# Fitting a nanobody to a phage head-tail adapter protein

An arginine extends from a strand of our target, a phage head-tail adapter protein from Hyphomicrobiales, offering both a positive charge and a long side chain to lie against. An aspartate a little earlier in the chain and a neighbouring loop make up much of the surrounding site.

The target's sequence is: MRAGAKSLHPGRLTKVVTLERAATAPSGDTVWTADGTLRAGIEPVGAGERELAGHVEGTATHRILLNGRAAVTSRDRLVLGDRRFRILAAYDPDETGRWLVCLVEEASR

The starting binder, a nanobody (VHH), is: EVQLVESGGGVVQPGGSLRLSCVASRIPVRDHNMAWYRQTPGNQRDWLATIDIDGDPNYADSVKGRFTVSRDNAKNTVYLQMNSLRPEDTALYYCRDQNTDYWGQGTLVTVSS

In silico complex, binder last:
Amino acid sequence: MRAGAKSLHPGRLTKVVTLERAATAPSGDTVWTADGTLRAGIEPVGAGERELAGHVEGTATHRILLNGRAAVTSRDRLVLGDRRFRILAAYDPDETGRWLVCLVEEASR
Amino acid sequence: EVQLVESGGGVVQPGGSLRLSCVASRIPVRDHNMAWYRQTPGNQRDWLATIDIDGDPNYADSVKGRFTVSRDNAKNTVYLQMNSLRPEDTALYYCRDQNTDYWGQGTLVTVSS
């Protein structure tokens, strides 16, 4: 399924997100370690994207388009200022390796 | 294949400055998110700075204000200017192309009296 009615374009990558990796501290707490920044486009999900994300645990709130082949997992998150986005699913929308689409859930403040 | 070659490391006194260079081949740095990392023995590589395709820099909190990442697209080179160096900045410094996930071999920086 194509994401929304609008094409994915580099000009929509107007944000910079930090990729953070999860680790477990000796205390048992999650420690987040920055592992670079990526140019990103961030849009709210539509009804079709919610249905796709409904096959994974979580409630998708946004899709985030990344330029590049960032290797991300569901244990990683994307961060924009105070906003935190848990990765629910990631896919290469045109199978070229130039793009990665992440379906994400924004954490409550 | 992508090659990244770092240079400019050396021994410097606390408070000193160094400029590291990363010359890329087989990729144009203007089209890739290029980053600097460092590593001390027994630890994971720490992200320090990224310069994105628009030329905008981003920094880890630990180096913000002391380090500056930049690039020269004509020379296909990324730089890391390191000022106000401290003994804890002693590490092996790596250039990374975040888009292809290639790494350079590293250049050693030692901050010691």

Residues are numbered sequentially along each chain, with no antibody numbering scheme. All structures and binding outcomes here are computed predictions, and none has been checked by experiment.

At the outset, the binder's D52, D54 and D56, in its CDR2 loop, form salt bridges with that arginine, target R39. Binder Y37 and R96 engage target D35, while the framework residue W47 lies along target A34 to T37. Each design adds substitutions to the current lead, the best binder so far.

## 1. D54T and N99S

Binder D54 rests against target R39 and pairs with its charge, while N99, in CDR3, grazes target N67, G68 and R69. May I ask whether D54T with N99S is bad news for predicted binding?

No, neither good nor bad, so we keep the starting design. T54 only brushes R39, and S99 only brushes R69. Perhaps binder D52 and D56 supply enough negative charge to make the lost salt bridge dispensable.

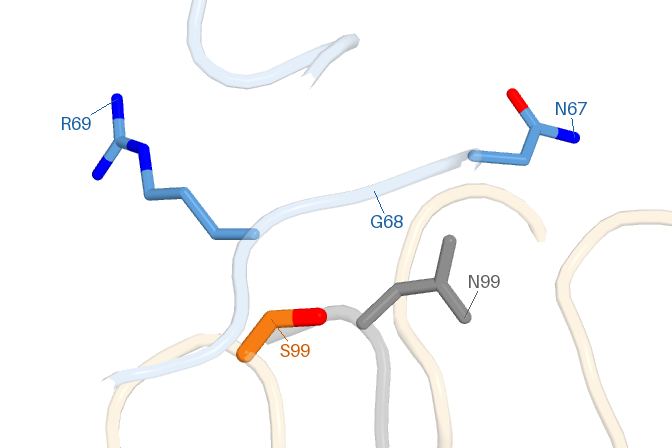
N99S beside target N67, G68 and R69, with the old side chain gray, the new one orange and target residues blue. Each close-up shows one of several predicted models, with close polar atoms joined by dashes; only those that persist from model to model count as bonds in the text.

## 2. H32Y

Binder H32, in CDR1, has no lasting contact with the target. Is H32Y expected to increase affinity?

Yes, an increase is expected, and this becomes the current lead. Y32 lies against target R69, plausibly because its larger ring can reach the arginine. The pose also shifts: binder D52 gains a hydrogen bond to target N67, and binder I53 meets target G68 and R98, although some packing against target A34, T37 and R39 is lost. The benefit may come partly from this repositioning.

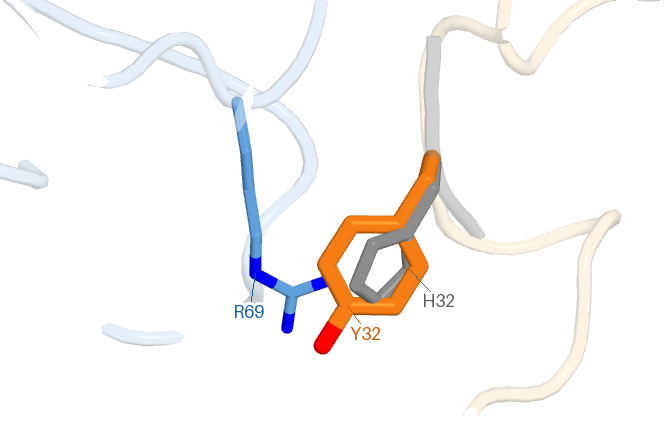
H32Y beside target R69, with the old binder laid onto the new pose.

## 3. D52Q and N99F

Binder D52 now links target R39 and N67, and binder N99 leans on target R69. Suppose D52Q and N99F were present. Would we predict a poorer binder?

Yes, a far poorer one, with no reliable placement on the target. Glutamine removes a charge and phenylalanine adds bulk, and either could be responsible.

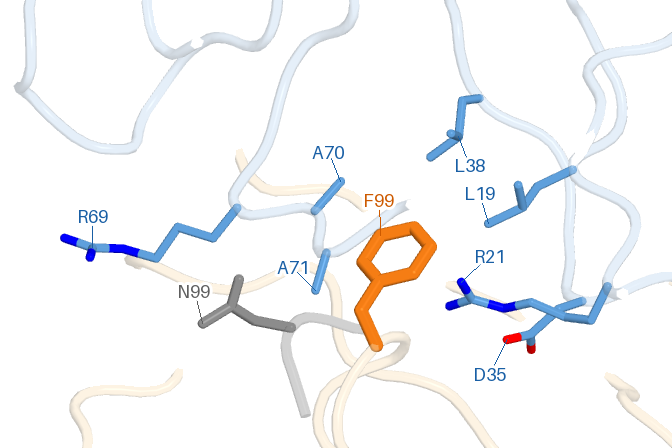
N99F amid target residues including D35, L38, R69 and A70.

## 4. N33T

Binder N33, in CDR1, hydrogen-bonds to the backbone of target N67. After N33T, how well is the nanobody predicted to bind?

Probably much less well than before. No dependable pose emerges, so we have no new contacts to inspect. Threonine branches right beside the backbone, and that shape may fit poorly here.

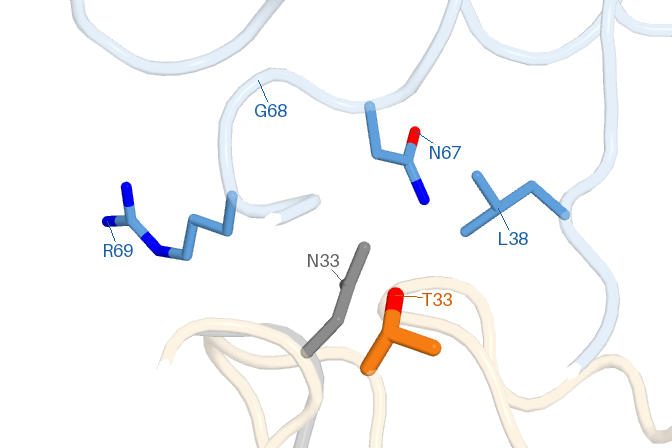
N33T near target L38, N67, G68 and R69.

## 5. N33F and D52E

Binder N33 and D52 both hydrogen-bond to target N67, and D52 also pairs with target R39. Is N33F together with D52E bad news for modelled binding?

Yes, very bad news, and the binder's position becomes uncertain. Both side chains grow, so crowding is plausible, but this design alone cannot tell us which is responsible.

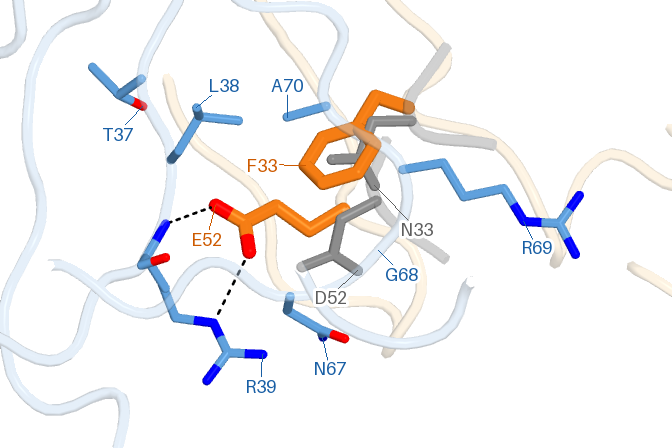
N33F and D52E facing target T37 to R39 and N67 to A70.

## 6. D31I and R96N

The backbone of binder D31, in CDR1, hydrogen-bonds to target R69. Binder R96, in CDR3, forms a salt bridge with target D35, close to the like charge of target R21. Are D31I and R96N expected to increase affinity?

No; a large decrease is expected, without a convincing pose. Losing the bridge to D35 may outweigh any relief from repulsion, though D31I could also contribute.

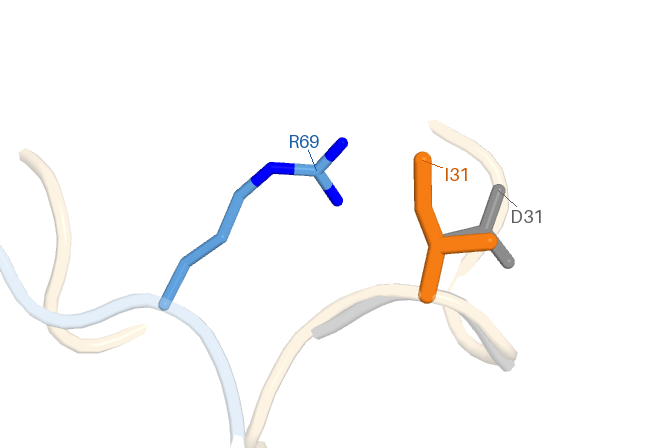
D31I beside target R69, with the variant laid onto the earlier design's pose.

## 7. Q98F

Binder Q98, in CDR3, hydrogen-bonds to the backbone of target D35, touches A70 and pairs backbone to backbone with A71. Suppose Q98F were present. Would the nanobody become a poorer binder?

Yes, a much poorer one is predicted, and no trustworthy complex forms. In this setting, a rigid ring that cannot replace glutamine's side-chain hydrogen bond may be hard to accommodate.

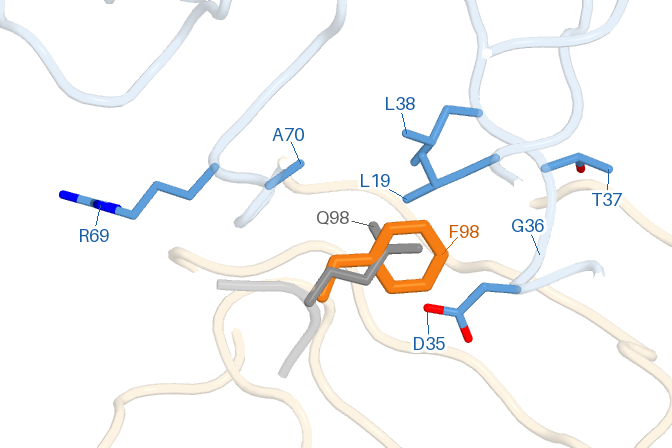
Q98F near target L19, D35 to L38, R69 and A70.

## 8. D52N

Return to binder D52, with its salt bridge to target R39 and hydrogen bond to target N67. Asparagine has nearly the same shape but is neutral. After D52N, how well should we expect the nanobody to bind?

Probably far less well, and it cannot be placed with confidence. Since so little else changes, we can infer that the negative charge facing R39 matters.

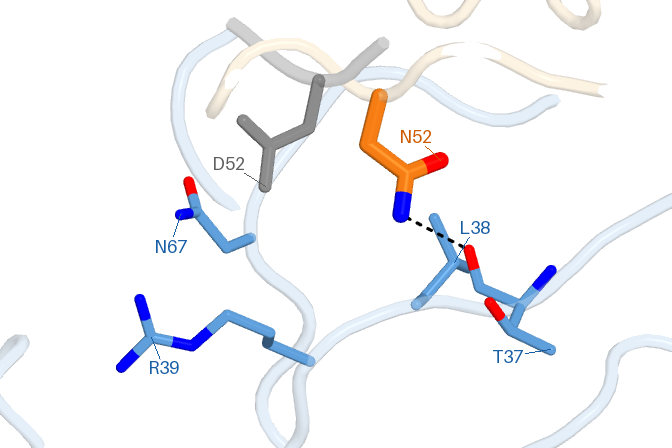
D52N beside target T37, L38, R39 and N67.

## 9. D52E and D56Y

Binder D52 and D56 both pair with the charge of target R39, and D52 also reaches target N67. May I ask whether D52E with D56Y is bad news for predicted binding?

No, it's good news, and both substitutions join H32Y in the current lead. E52 keeps the salt bridge and the bond to N67, adds a hydrogen bond to the R39 backbone, and fits against target L38, R39 and N67. Y56 rests on R39. Elsewhere, binder N33 gains contact with target L38 and the R69 backbone, and binder N58 bonds to the backbone of target T37.

Glutamate probably offers the same charge with more reach, while tyrosine gives the arginine a flat surface, though we cannot divide the credit. The result also points toward N33F as the likelier problem in design 5.

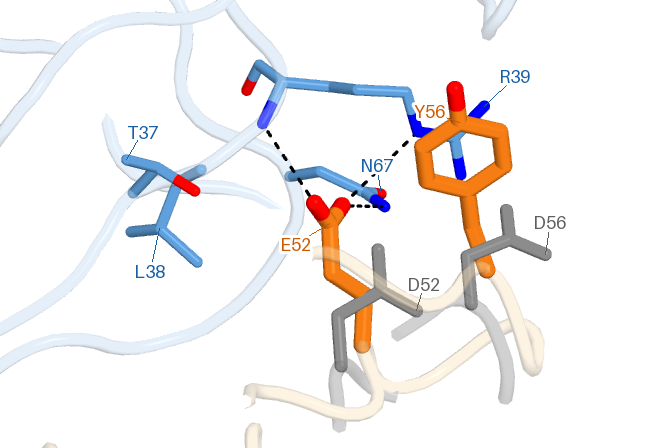
D52E and D56Y around target T37, L38, R39 and N67.

## 10. I53V and N58D

In the binder's CDR2, I53 sits against target G68 and R98, and N58 bonds to the backbone of target T37. Are I53V and N58D expected to increase affinity?

No; essentially no change is expected, and the current lead stays. V53 touches the same partners, and D58 both touches and hydrogen-bonds to T37. Each seems to do roughly its predecessor's job.

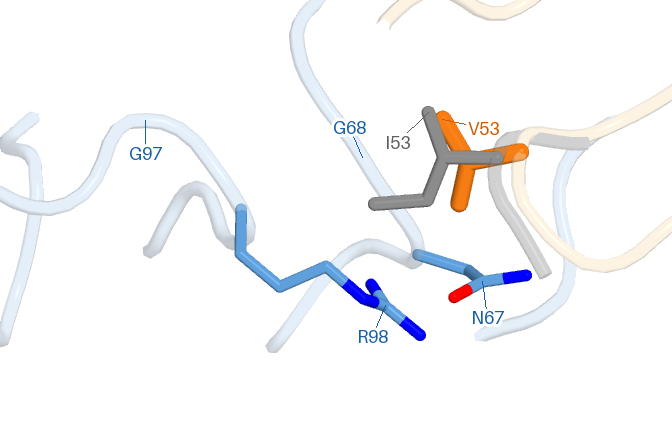
I53V near target N67, G68, G97 and R98.

## 11. I53R and Y56H

Binder I53 contacts target G68 and R98, while binder Y56 covers target R39. Suppose I53R and Y56H were present. Would the prediction be a poorer binder?

Yes, a far poorer one, with no credible pose. An arginine at 53 may be repelled by target R98, and histidine offers R39 a smaller ring, but their effects cannot be separated.

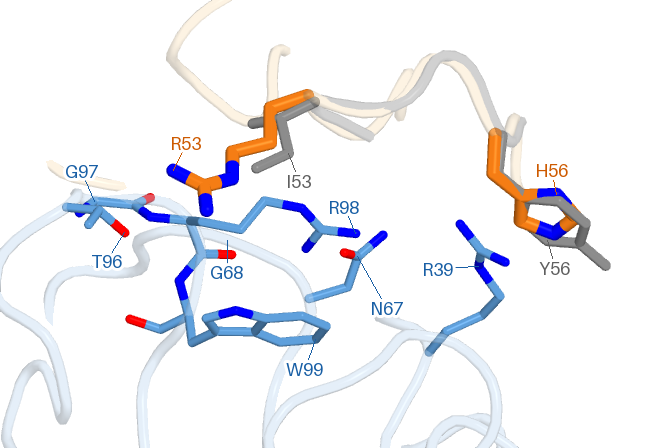
I53R and Y56H near target R39, G68 and R98, with the variant laid onto the earlier design's pose.

## 12. Q98F

In the current lead, which now carries E52 and Y56, binder Q98 bonds to the backbones of target D35 and A71. After Q98F, how well is this nanobody predicted to bind?

Probably about as well as before, so Q98 stays. F98 retains the backbone bond to A71 and settles against target G36, L38 and A70. Other contacts trade off: binder D31 gains a backbone hydrogen bond to target R69, for example, as Y32 loses its own bond to that residue. New packing may compensate for the missing amide. Compare design 7: a substitution's effect can depend on the rest of the binder.

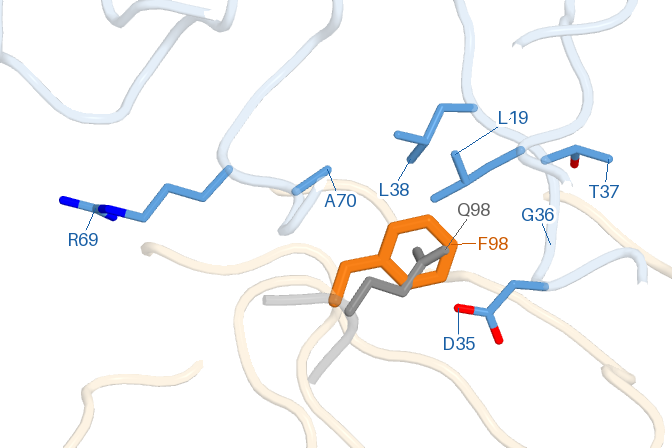
Q98F among target residues including G36, L38 and A70.

## 13. R96F

Binder R96 still pairs with target D35 while lying near target R21. Would you say R96F is bad news for computed binding?

Yes, very bad news, leaving no reliable pose. This time position 96 changes alone, which strengthens the inference that its salt bridge is worth the nearby like charge.

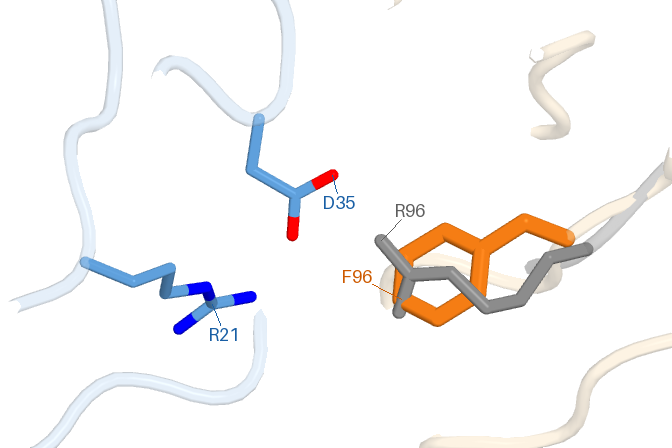
R96F beside target R21 and D35, with the variant laid onto the earlier design's pose.

## 14. I53D

Binder I53 presents a hydrocarbon surface to target G68 and R98. Is I53D expected to increase affinity?

No; a large decrease is expected. D53 hydrogen-bonds to target N67, but gives up the packing and forms no salt bridge with R98. Binder N33 also loses its contacts with target L38 and N67, and binder Y32 its hydrogen bond to target R69. Since valine was tolerated, this spot appears to prefer a nonpolar side chain, despite the arginine nearby.

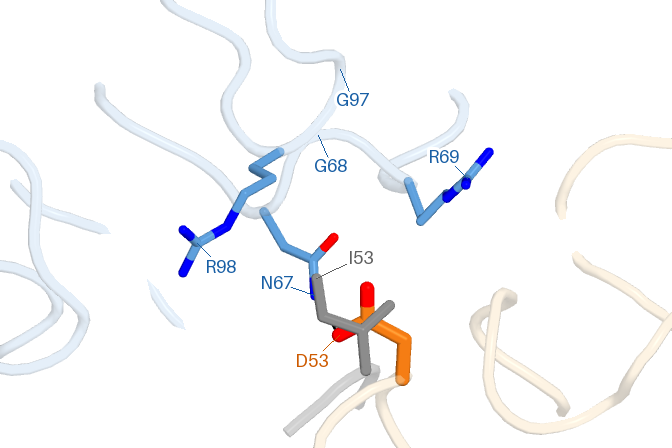
I53D near target N67, G68, R69, G97 and R98.

## 15. E52P and Y56R

Binder E52 engages target L38, R39 and N67, and binder Y56 lies against R39. Suppose E52P and Y56R were present. Would we expect a poorer binder?

Yes, a much poorer one, whose position is unresolved. Proline removes the acid and constrains the backbone, while arginine brings a like charge toward R39. Either might disrupt this patch.

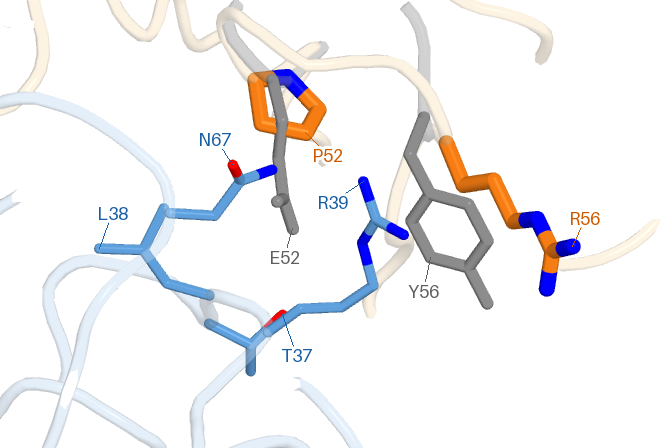
E52P and Y56R near target T37 to R39 and N67, with the variant laid onto the earlier design's pose.

## 16. N33L and T100Y

Binder N33 touches target L38 and bonds to the backbones of target N67 and R69. T100, in CDR3, makes no persistent contact. After N33L and T100Y, how well is the nanobody predicted to bind?

Probably far better than before, and this becomes the current lead. L33 nestles against target L38, G68 and A70, whereas Y100 merely skims R69. Binder D31 gains a salt bridge with target R98, and binder I53 adds packing and a backbone hydrogen bond with target N67. In exchange, binder Y32 lets go of R69, and E52 loses its bond to N67.

Leucine may fill a largely nonpolar hollow that suits neither threonine's early branch nor phenylalanine's bulk. The contacts suggest this, but neither substitution is tested alone.

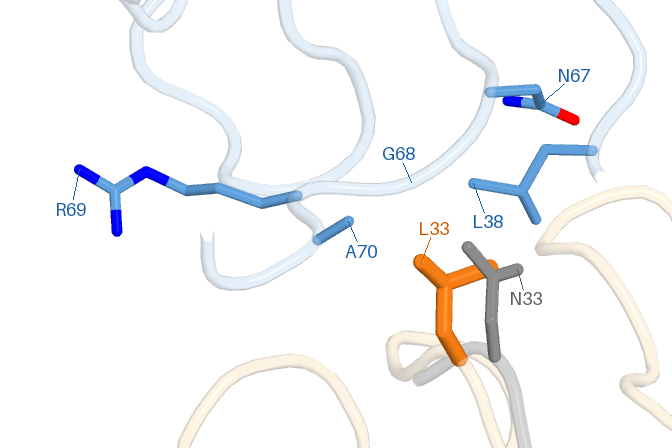
N33L beside target L38 and N67 to A70.

## What this target wants

The best design overall is design 16, which carries H32Y, N33L, D52E, D56Y and T100Y. Its interface is modelled with confidence, and it is predicted to bind far better than the start.

Its sequence is: EVQLVESGGGVVQPGGSLRLSCVASRIPVRDYLMAWYRQTPGNQRDWLATIEIDGYPNYADSVKGRFTVSRDNAKNTVYLQMNSLRPEDTALYYCRDQNYDYWGQGTLVTVSS

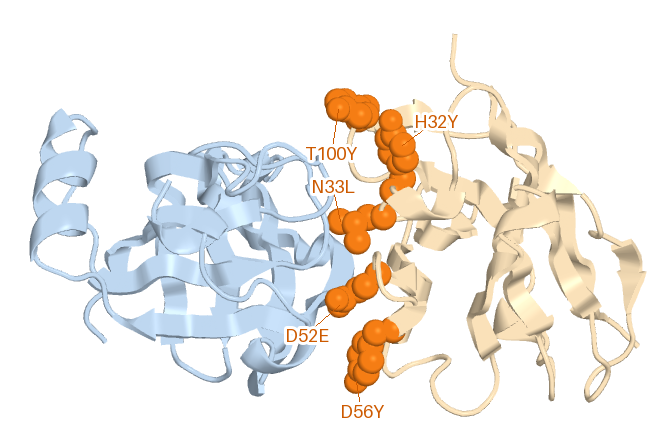
The whole final complex, with the target pale blue, the binder pale orange and side chains that differ from the start as orange spheres.

Around target R39, the predictions favor an acid at binder position 52, best seen as glutamate accompanied by tyrosine at 56. The acid at 54 seems less critical, at least in the starting design. At target D35 they favor binder R96, with the framework's Y37 and W47 alongside, although those two are never varied.

Against target L38 and the loop around G68, they favor moderately sized aliphatic side chains on the binder: leucine at 33 and isoleucine or valine at 53. Tyrosine at 32 helps when introduced, though its contact does not survive in the final interface. Binder position 98 contributes a backbone bond to target A71, and glutamine is the safer choice there because phenylalanine is tolerated in only one of the backgrounds tried.

The predictions argue against neutralizing binder position 52, giving up R96, or placing threonine at 33 or aspartate at 53. Phenylalanine at 33 and arginine at 53 or 56 also warrant caution, though each appears only alongside another substitution.